A loop phenylalanine, with an isoleucine beside it and an arginine close by, marks the binding site on a CENP-V/GFA domain-containing protein from Dothideomycetidae. The binder is a 68-residue helical miniprotein. Every structure and outcome here is computed rather than measured, so even plausible binding effects remain predictions.

Target: MAKGSCNCGEYKHEYSGEPVAVAICHCIPCIKTAGQNGSLNTLVKTDNLRPDSIPSTHTLRRESGKNVTYDICNTCGTIMTVRAEAMEGLTVFKTGTLDDPAEVEKHNKPVQEIFTRNRPSWCDAFPGCEQEEGQ

Starting binder: PSPVVERFLEKVRRAAGKGPPRLIVLLWAVLFDPDEFIEQLDGDPGDPEDVDEIVEIAQEILRRFLNS

All mutations are in the binder and are made on the working design, the best so far.

## Design 1

Phe32→Pro + Gln40→Lys + Leu66→Ile, compared with the starting binder, is predicted to reduce affinity. Phe32 covers target Val68 and Val82, whereas proline leaves both and may distort helix 2. Lys40 brings a positive charge near target Arg117, a likely repulsion. Ile66 keeps target Leu90, but the binder as a whole shifts.

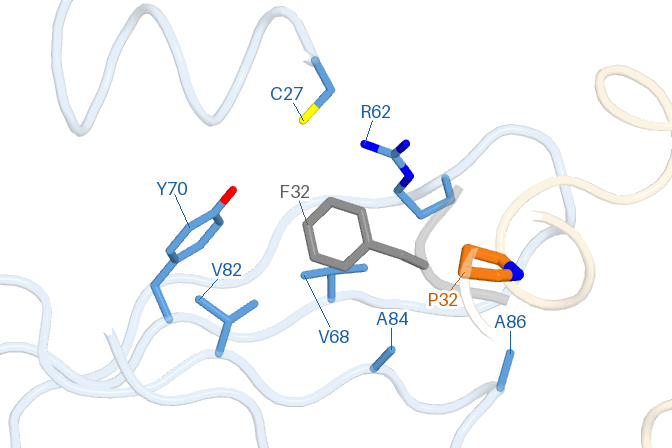
Phe32→Pro near target Val68 and Val82, with the old side chain gray, the new one orange and target residues blue. Each close-up shows one of several predicted models, with close polar atoms joined by dashes; the text goes by what most predictions agree on, which may be fewer bonds.

## Design 2

Ala29→Leu + Glu36→Met produces about equivalent predicted binding. Leu29 still meets target Ile114 but trades Phe115 for Gln135, and Met36 only grazes the Phe115 ring that the glutamate rests against. The added hydrophobic bulk seems to find no better seat, and neither mutation is kept.

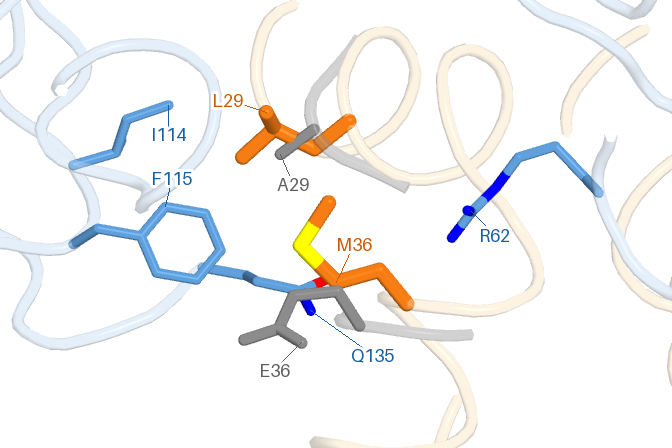
Ala29→Leu + Glu36→Met beside target Ile114, Phe115 and Gln135.

## Design 3

The modeled complex suggests that Phe32→Leu + Asp33→Asn + Gln59→Arg leaves binding essentially unchanged. Leu32 holds target Val68 but loses Val82, and neutral Asn33 gives up the salt bridge to target Arg62. Arg59 preserves the hydrogen bond to the target's Ala86 backbone. New contacts from binder Glu36 to target Cys27 and Ile28 may offset the losses. The working design stays.

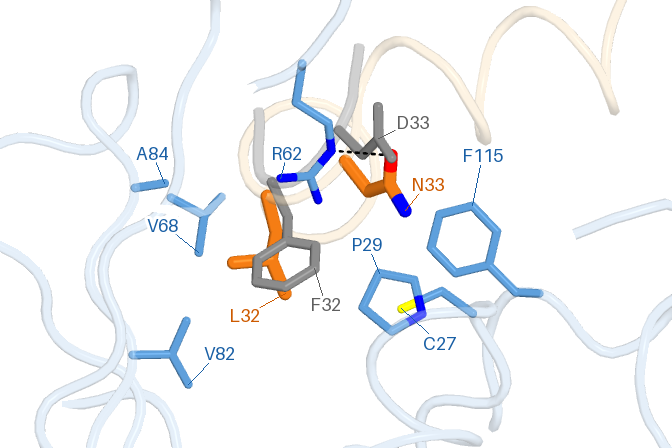
Phe32→Leu + Asp33→Asn near target Arg62, Val68 and Val82.

## Design 4

The Val25→Ala + Phe32→Met variant looks like a better binder than the working design in the prediction. Ala25 keeps target Gln112 and releases Ala23, while Met32 keeps target Val68 and exchanges Val82 for Ala84. Binder Trp28 now reaches target Ile114. A smaller side chain and a more flexible one may together let helix 2 settle. Both are carried forward.

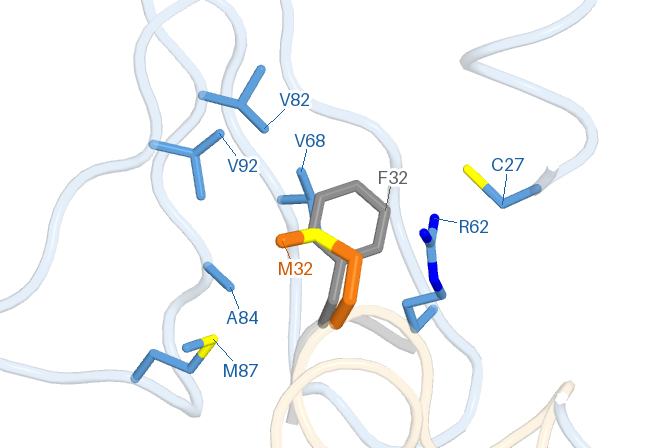
Phe32→Met among target Val68, Val82 and Ala84.

## Design 5

Lys11→Arg + Leu26→Val is predicted to lower affinity. Arg11 forms a salt bridge with target Glu132, which the lysine only brushes here. However, the shorter Val26 withdraws from that glutamate, and binder Arg22 loses its own bridge to it. The new charge pair may simply displace an old one.

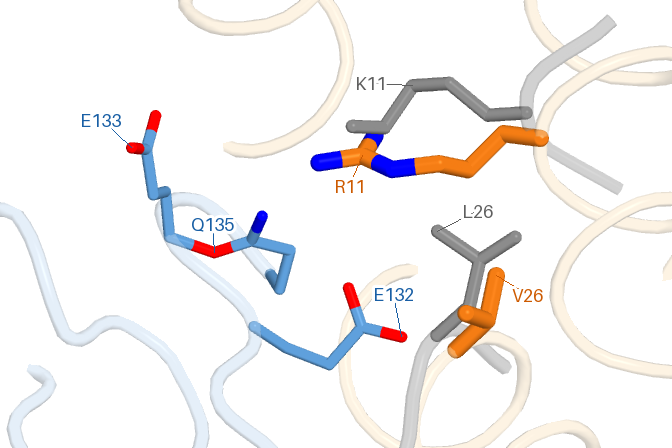
Lys11→Arg + Leu26→Val around target Glu132 and Gln135.

## Design 6

Asp52→Asn + Leu62→Ile produces looser computed binding. Asn52 loses the aspartate's faint contact with target Lys66, along with the complementary charge. Leu62 lies against target Leu90, but isoleucine hardly reaches it, perhaps because it branches closer to the backbone.

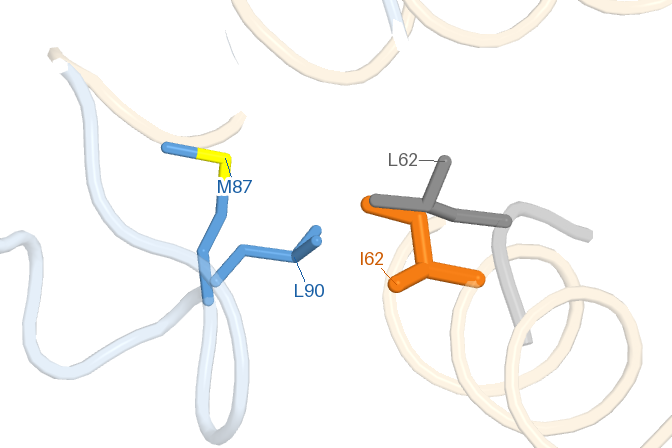
Leu62→Ile beside target Met87 and Leu90.

## Design 7

The model suggests that Arg22→Asn + Gln40→Ser loosens binding. Asn22 gives up the arginine's salt bridge to target Glu132 and hydrogen bond to the target's Gln131 backbone. Ser40 still touches target Arg117 but lacks the glutamine's hydrogen bond to it, probably for want of reach.

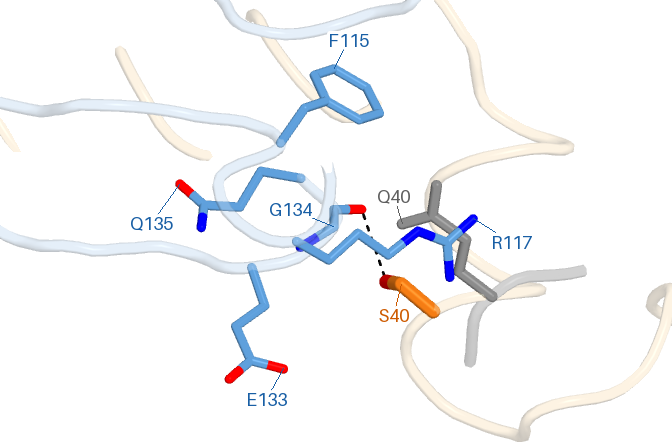
Gln40→Ser near target Arg117 and Gln135.

## Design 8

The Arg22→Ala + Trp28→Phe + Leu62→Met variant looks like a stronger binder in the model. Phe28 retains the tryptophan's hydrophobic seat on target Ala21, Ala23, Leu43, Met87, Val92 and Ile114, while leaving Val22 and polar Asn41. Met62 maintains contact with target Leu90. Ala22 touches only target Glu130, and binder Lys11 takes over the bridge to Glu132, so the arginine appears dispensable. The smaller ring may fit more comfortably, though no mutation is isolated. All three enter the working design.

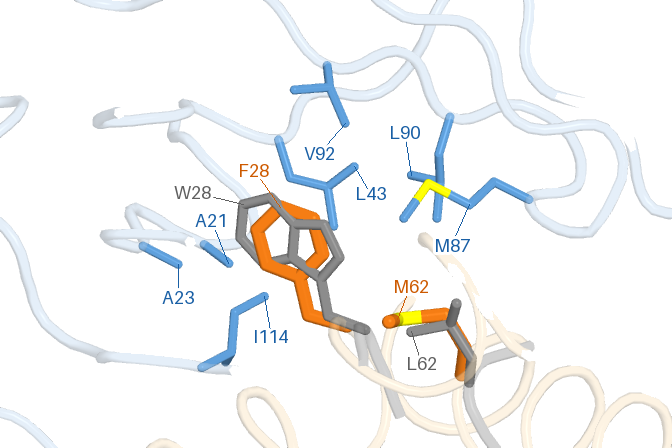
Trp28→Phe + Leu62→Met against target Leu43, Met87, Leu90, Val92 and Ile114.

## Design 9

Lys11→Arg + Phe37→Tyr + Asp42→Asn is expected to reduce affinity. Arg11 keeps the bridge to target Glu132 and adds Gln135, while Tyr37 keeps target Phe115 and adds Gly134. Position 42 has no lasting target contact either way. These contacts do not explain the decline.

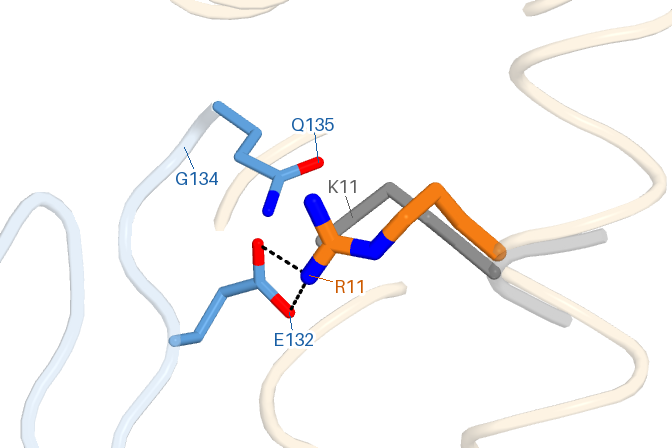
Lys11→Arg near target Glu132 and Gln135.

## Design 10

Glu6→Arg + Phe37→Tyr + Glu49→Asp gives weaker predicted binding. Positions 6 and 49 stay off the interface, and Tyr37 again extends from target Phe115 to Gly134. Elsewhere, binder Leu26 leaves target Glu132, and binder Met32 moves from target Met87 to Val92.

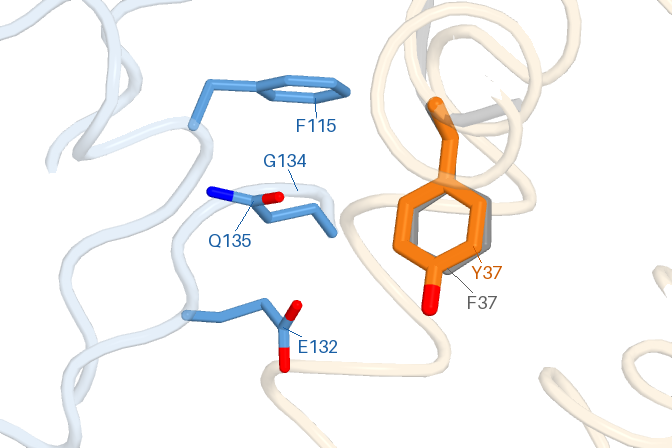
Phe37→Tyr beside target Phe115 and Gly134.

## Design 11

The modeled complex suggests that Lys11→Arg + Phe37→Tyr loosens binding. Arg11 trades the bridge to target Glu132 for a hydrogen bond to the target's Gln135 backbone, and Tyr37 lies as before. Every design containing this tyrosine falls behind, so its hydroxyl may be poorly accommodated near target Gly134, although it is never tested alone.

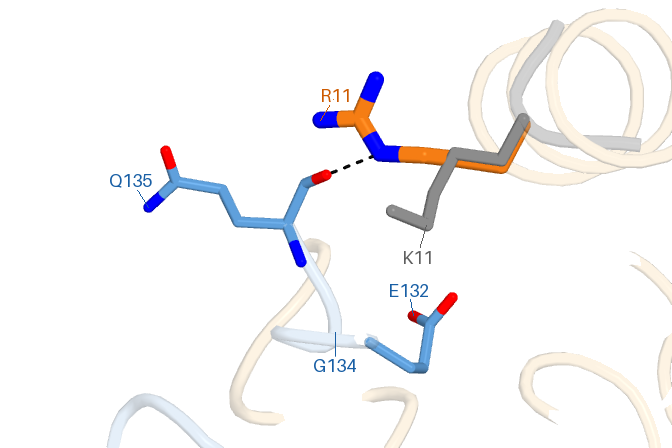
Lys11→Arg with target Glu132, Gly134 and Gln135.

## Design 12

The Leu31→Asn + Leu41→Phe + Val55→Leu variant looks like a far worse binder in the prediction. Asn31 remains against target Ala86 and Met87, placing a polar amide on a nonpolar patch, probably at a cost in desolvation. Leu55 loses the valine's close contact with target Lys66, and binder Asp52 loses its bridge to that lysine. A new backbone hydrogen bond from Phe41 to target Gly134 does not compensate.

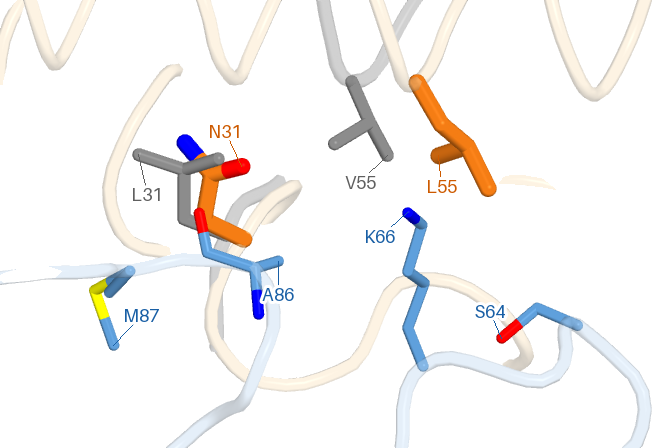
Leu31→Asn + Val55→Leu near target Lys66, Ala86 and Met87.

## Design 13

Pro21→Leu + Ala29→Met + Asp33→Tyr is predicted to weaken affinity. Leu21 adds target Val111, and Met29 extends beyond target Ile114 and Phe115 to Glu132 and Gly134. Tyr33 replaces the bridge to target Arg62 with contacts that include Cys27 and Pro29. Binder Glu36 loses its hold on target Cys27 and Ile28, suggesting that the ring crowds it out.

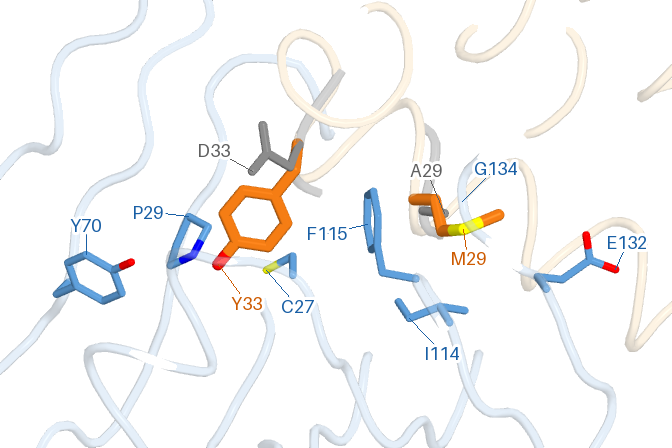
Asp33→Tyr + Ala29→Met among target Cys27, Pro29, Ile114 and Phe115.

## Design 14

Lys11→Arg + Asp33→Asn produces roughly equivalent modeled binding. Arg11 keeps the bridge to target Glu132 and adds a hydrogen bond to the target's Gln135 backbone. Asn33 stays against target Arg62 and Phe115 without a salt bridge. As in design 3, that charge pair seems expendable when the replacement is similar in size. Neither mutation is adopted.

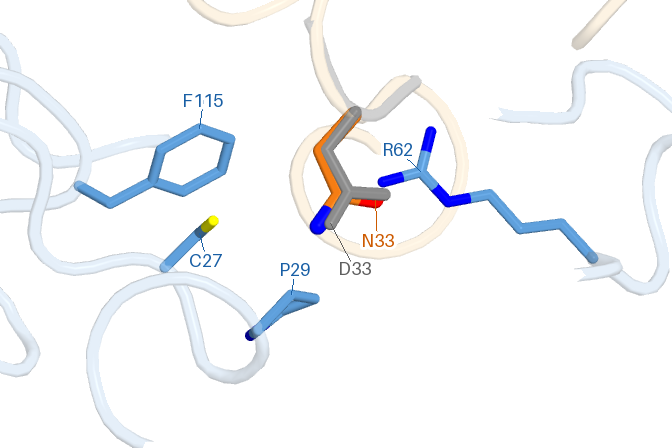
Asp33→Asn beside target Arg62 and Phe115.

## Design 15

The model suggests that Pro21→Arg + Leu26→Val makes little difference to binding. Arg21 preserves the backbone hydrogen bond to target Gln112 and adds Val111. Val26 again retreats from target Glu132, but binder Lys11 and Ala29 close in, perhaps compensating. The working design stands.

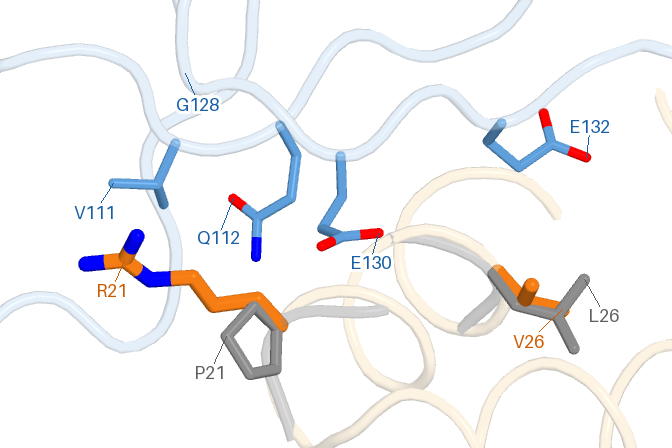
Pro21→Arg + Leu26→Val near target Val111, Gln112 and Glu132.

## Design 16

The Asp35→Glu + Glu36→Asp + Leu41→Arg variant looks like a much poorer binder in the model. Asp35 hydrogen-bonds to the backbone of target Glu63 and Ser64 as well as to the serine's side chain, whereas Glu35 keeps only the side-chain bond. Asp36 finds target Arg117 but abandons the glutamate's contacts with Cys27, Ile28, Phe115 and Asn118. Arg41 makes no lasting contact. Both acids retain their charge, so side-chain length probably matters.

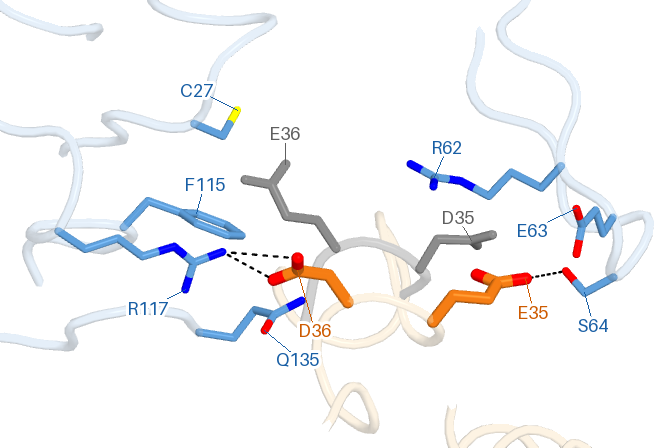
Glu36→Asp + Asp35→Glu near target Cys27, Glu63, Ser64, Phe115 and Arg117.

## Design 17

Gln59→Ser + Arg63→Leu is predicted to reduce affinity. Ser59 appears too short for the hydrogen bond that glutamine and arginine both make to the target's Ala86 backbone. Leu63 cannot replace the salt bridge to target Glu88, and binder Met62 also loses target Leu90.

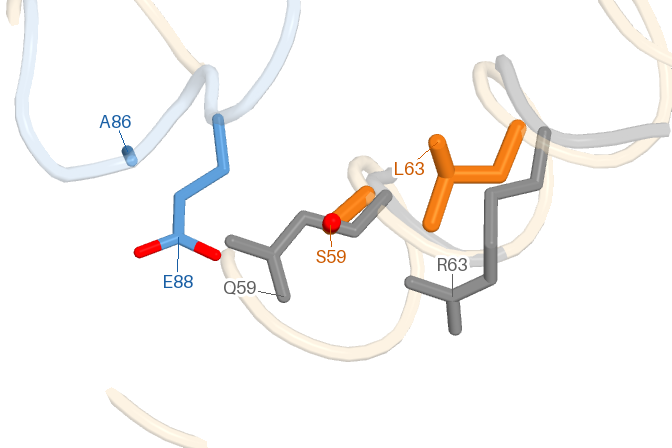
Gln59→Ser + Arg63→Leu opposite target Ala86 and Glu88.

## What the target wants

The best overall is design 8, which is predicted to bind far better than the starting binder. It carries Arg22→Ala + Val25→Ala + Trp28→Phe + Phe32→Met + Leu62→Met.

Final binder: PSPVVERFLEKVRRAAGKGPPALIALLFAVLMDPDEFIEQLDGDPGDPEDVDEIVEIAQEIMRRFLNS

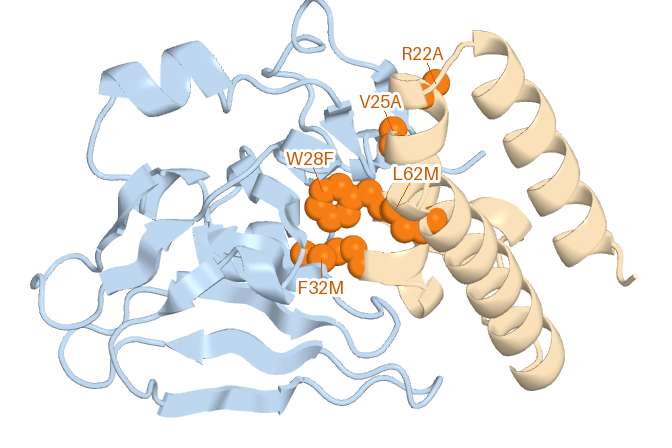
The final complex, with the target pale blue, the binder pale orange and side chains that differ from the start as orange spheres.

The predictions favor a compact hydrophobic face on helix 2. Binder Phe28 occupies the patch around target Leu43, Val92 and Ile114, Leu31 and Met32 cover target Met87, and small alanines sit at binder positions 22, 25 and 29. Nearby, binder Phe37 meets target Phe115, Val55 meets target Lys66, and Met62 and Leu66 meet target Leu90.

Around this face, they favor polar side chains of the appropriate length: a short acid at binder position 35 for the target's Glu63–Ser64 loop, and a longer one at 36 for target Ile28 and Asn118. Binder Gln40 lies by target Arg117, Gln59 reaches the target's Ala86 backbone, and Lys11 and Arg63 pair with target Glu132 and Glu88.

Since mutations always come in groups, the cautions are inferences. The predictions argue against proline at binder position 32, a polar residue at 31, tyrosine at 33 or 37, a positive charge at 40, exchanging the acids at 35 and 36, and shortening the side chains at 40 or 59.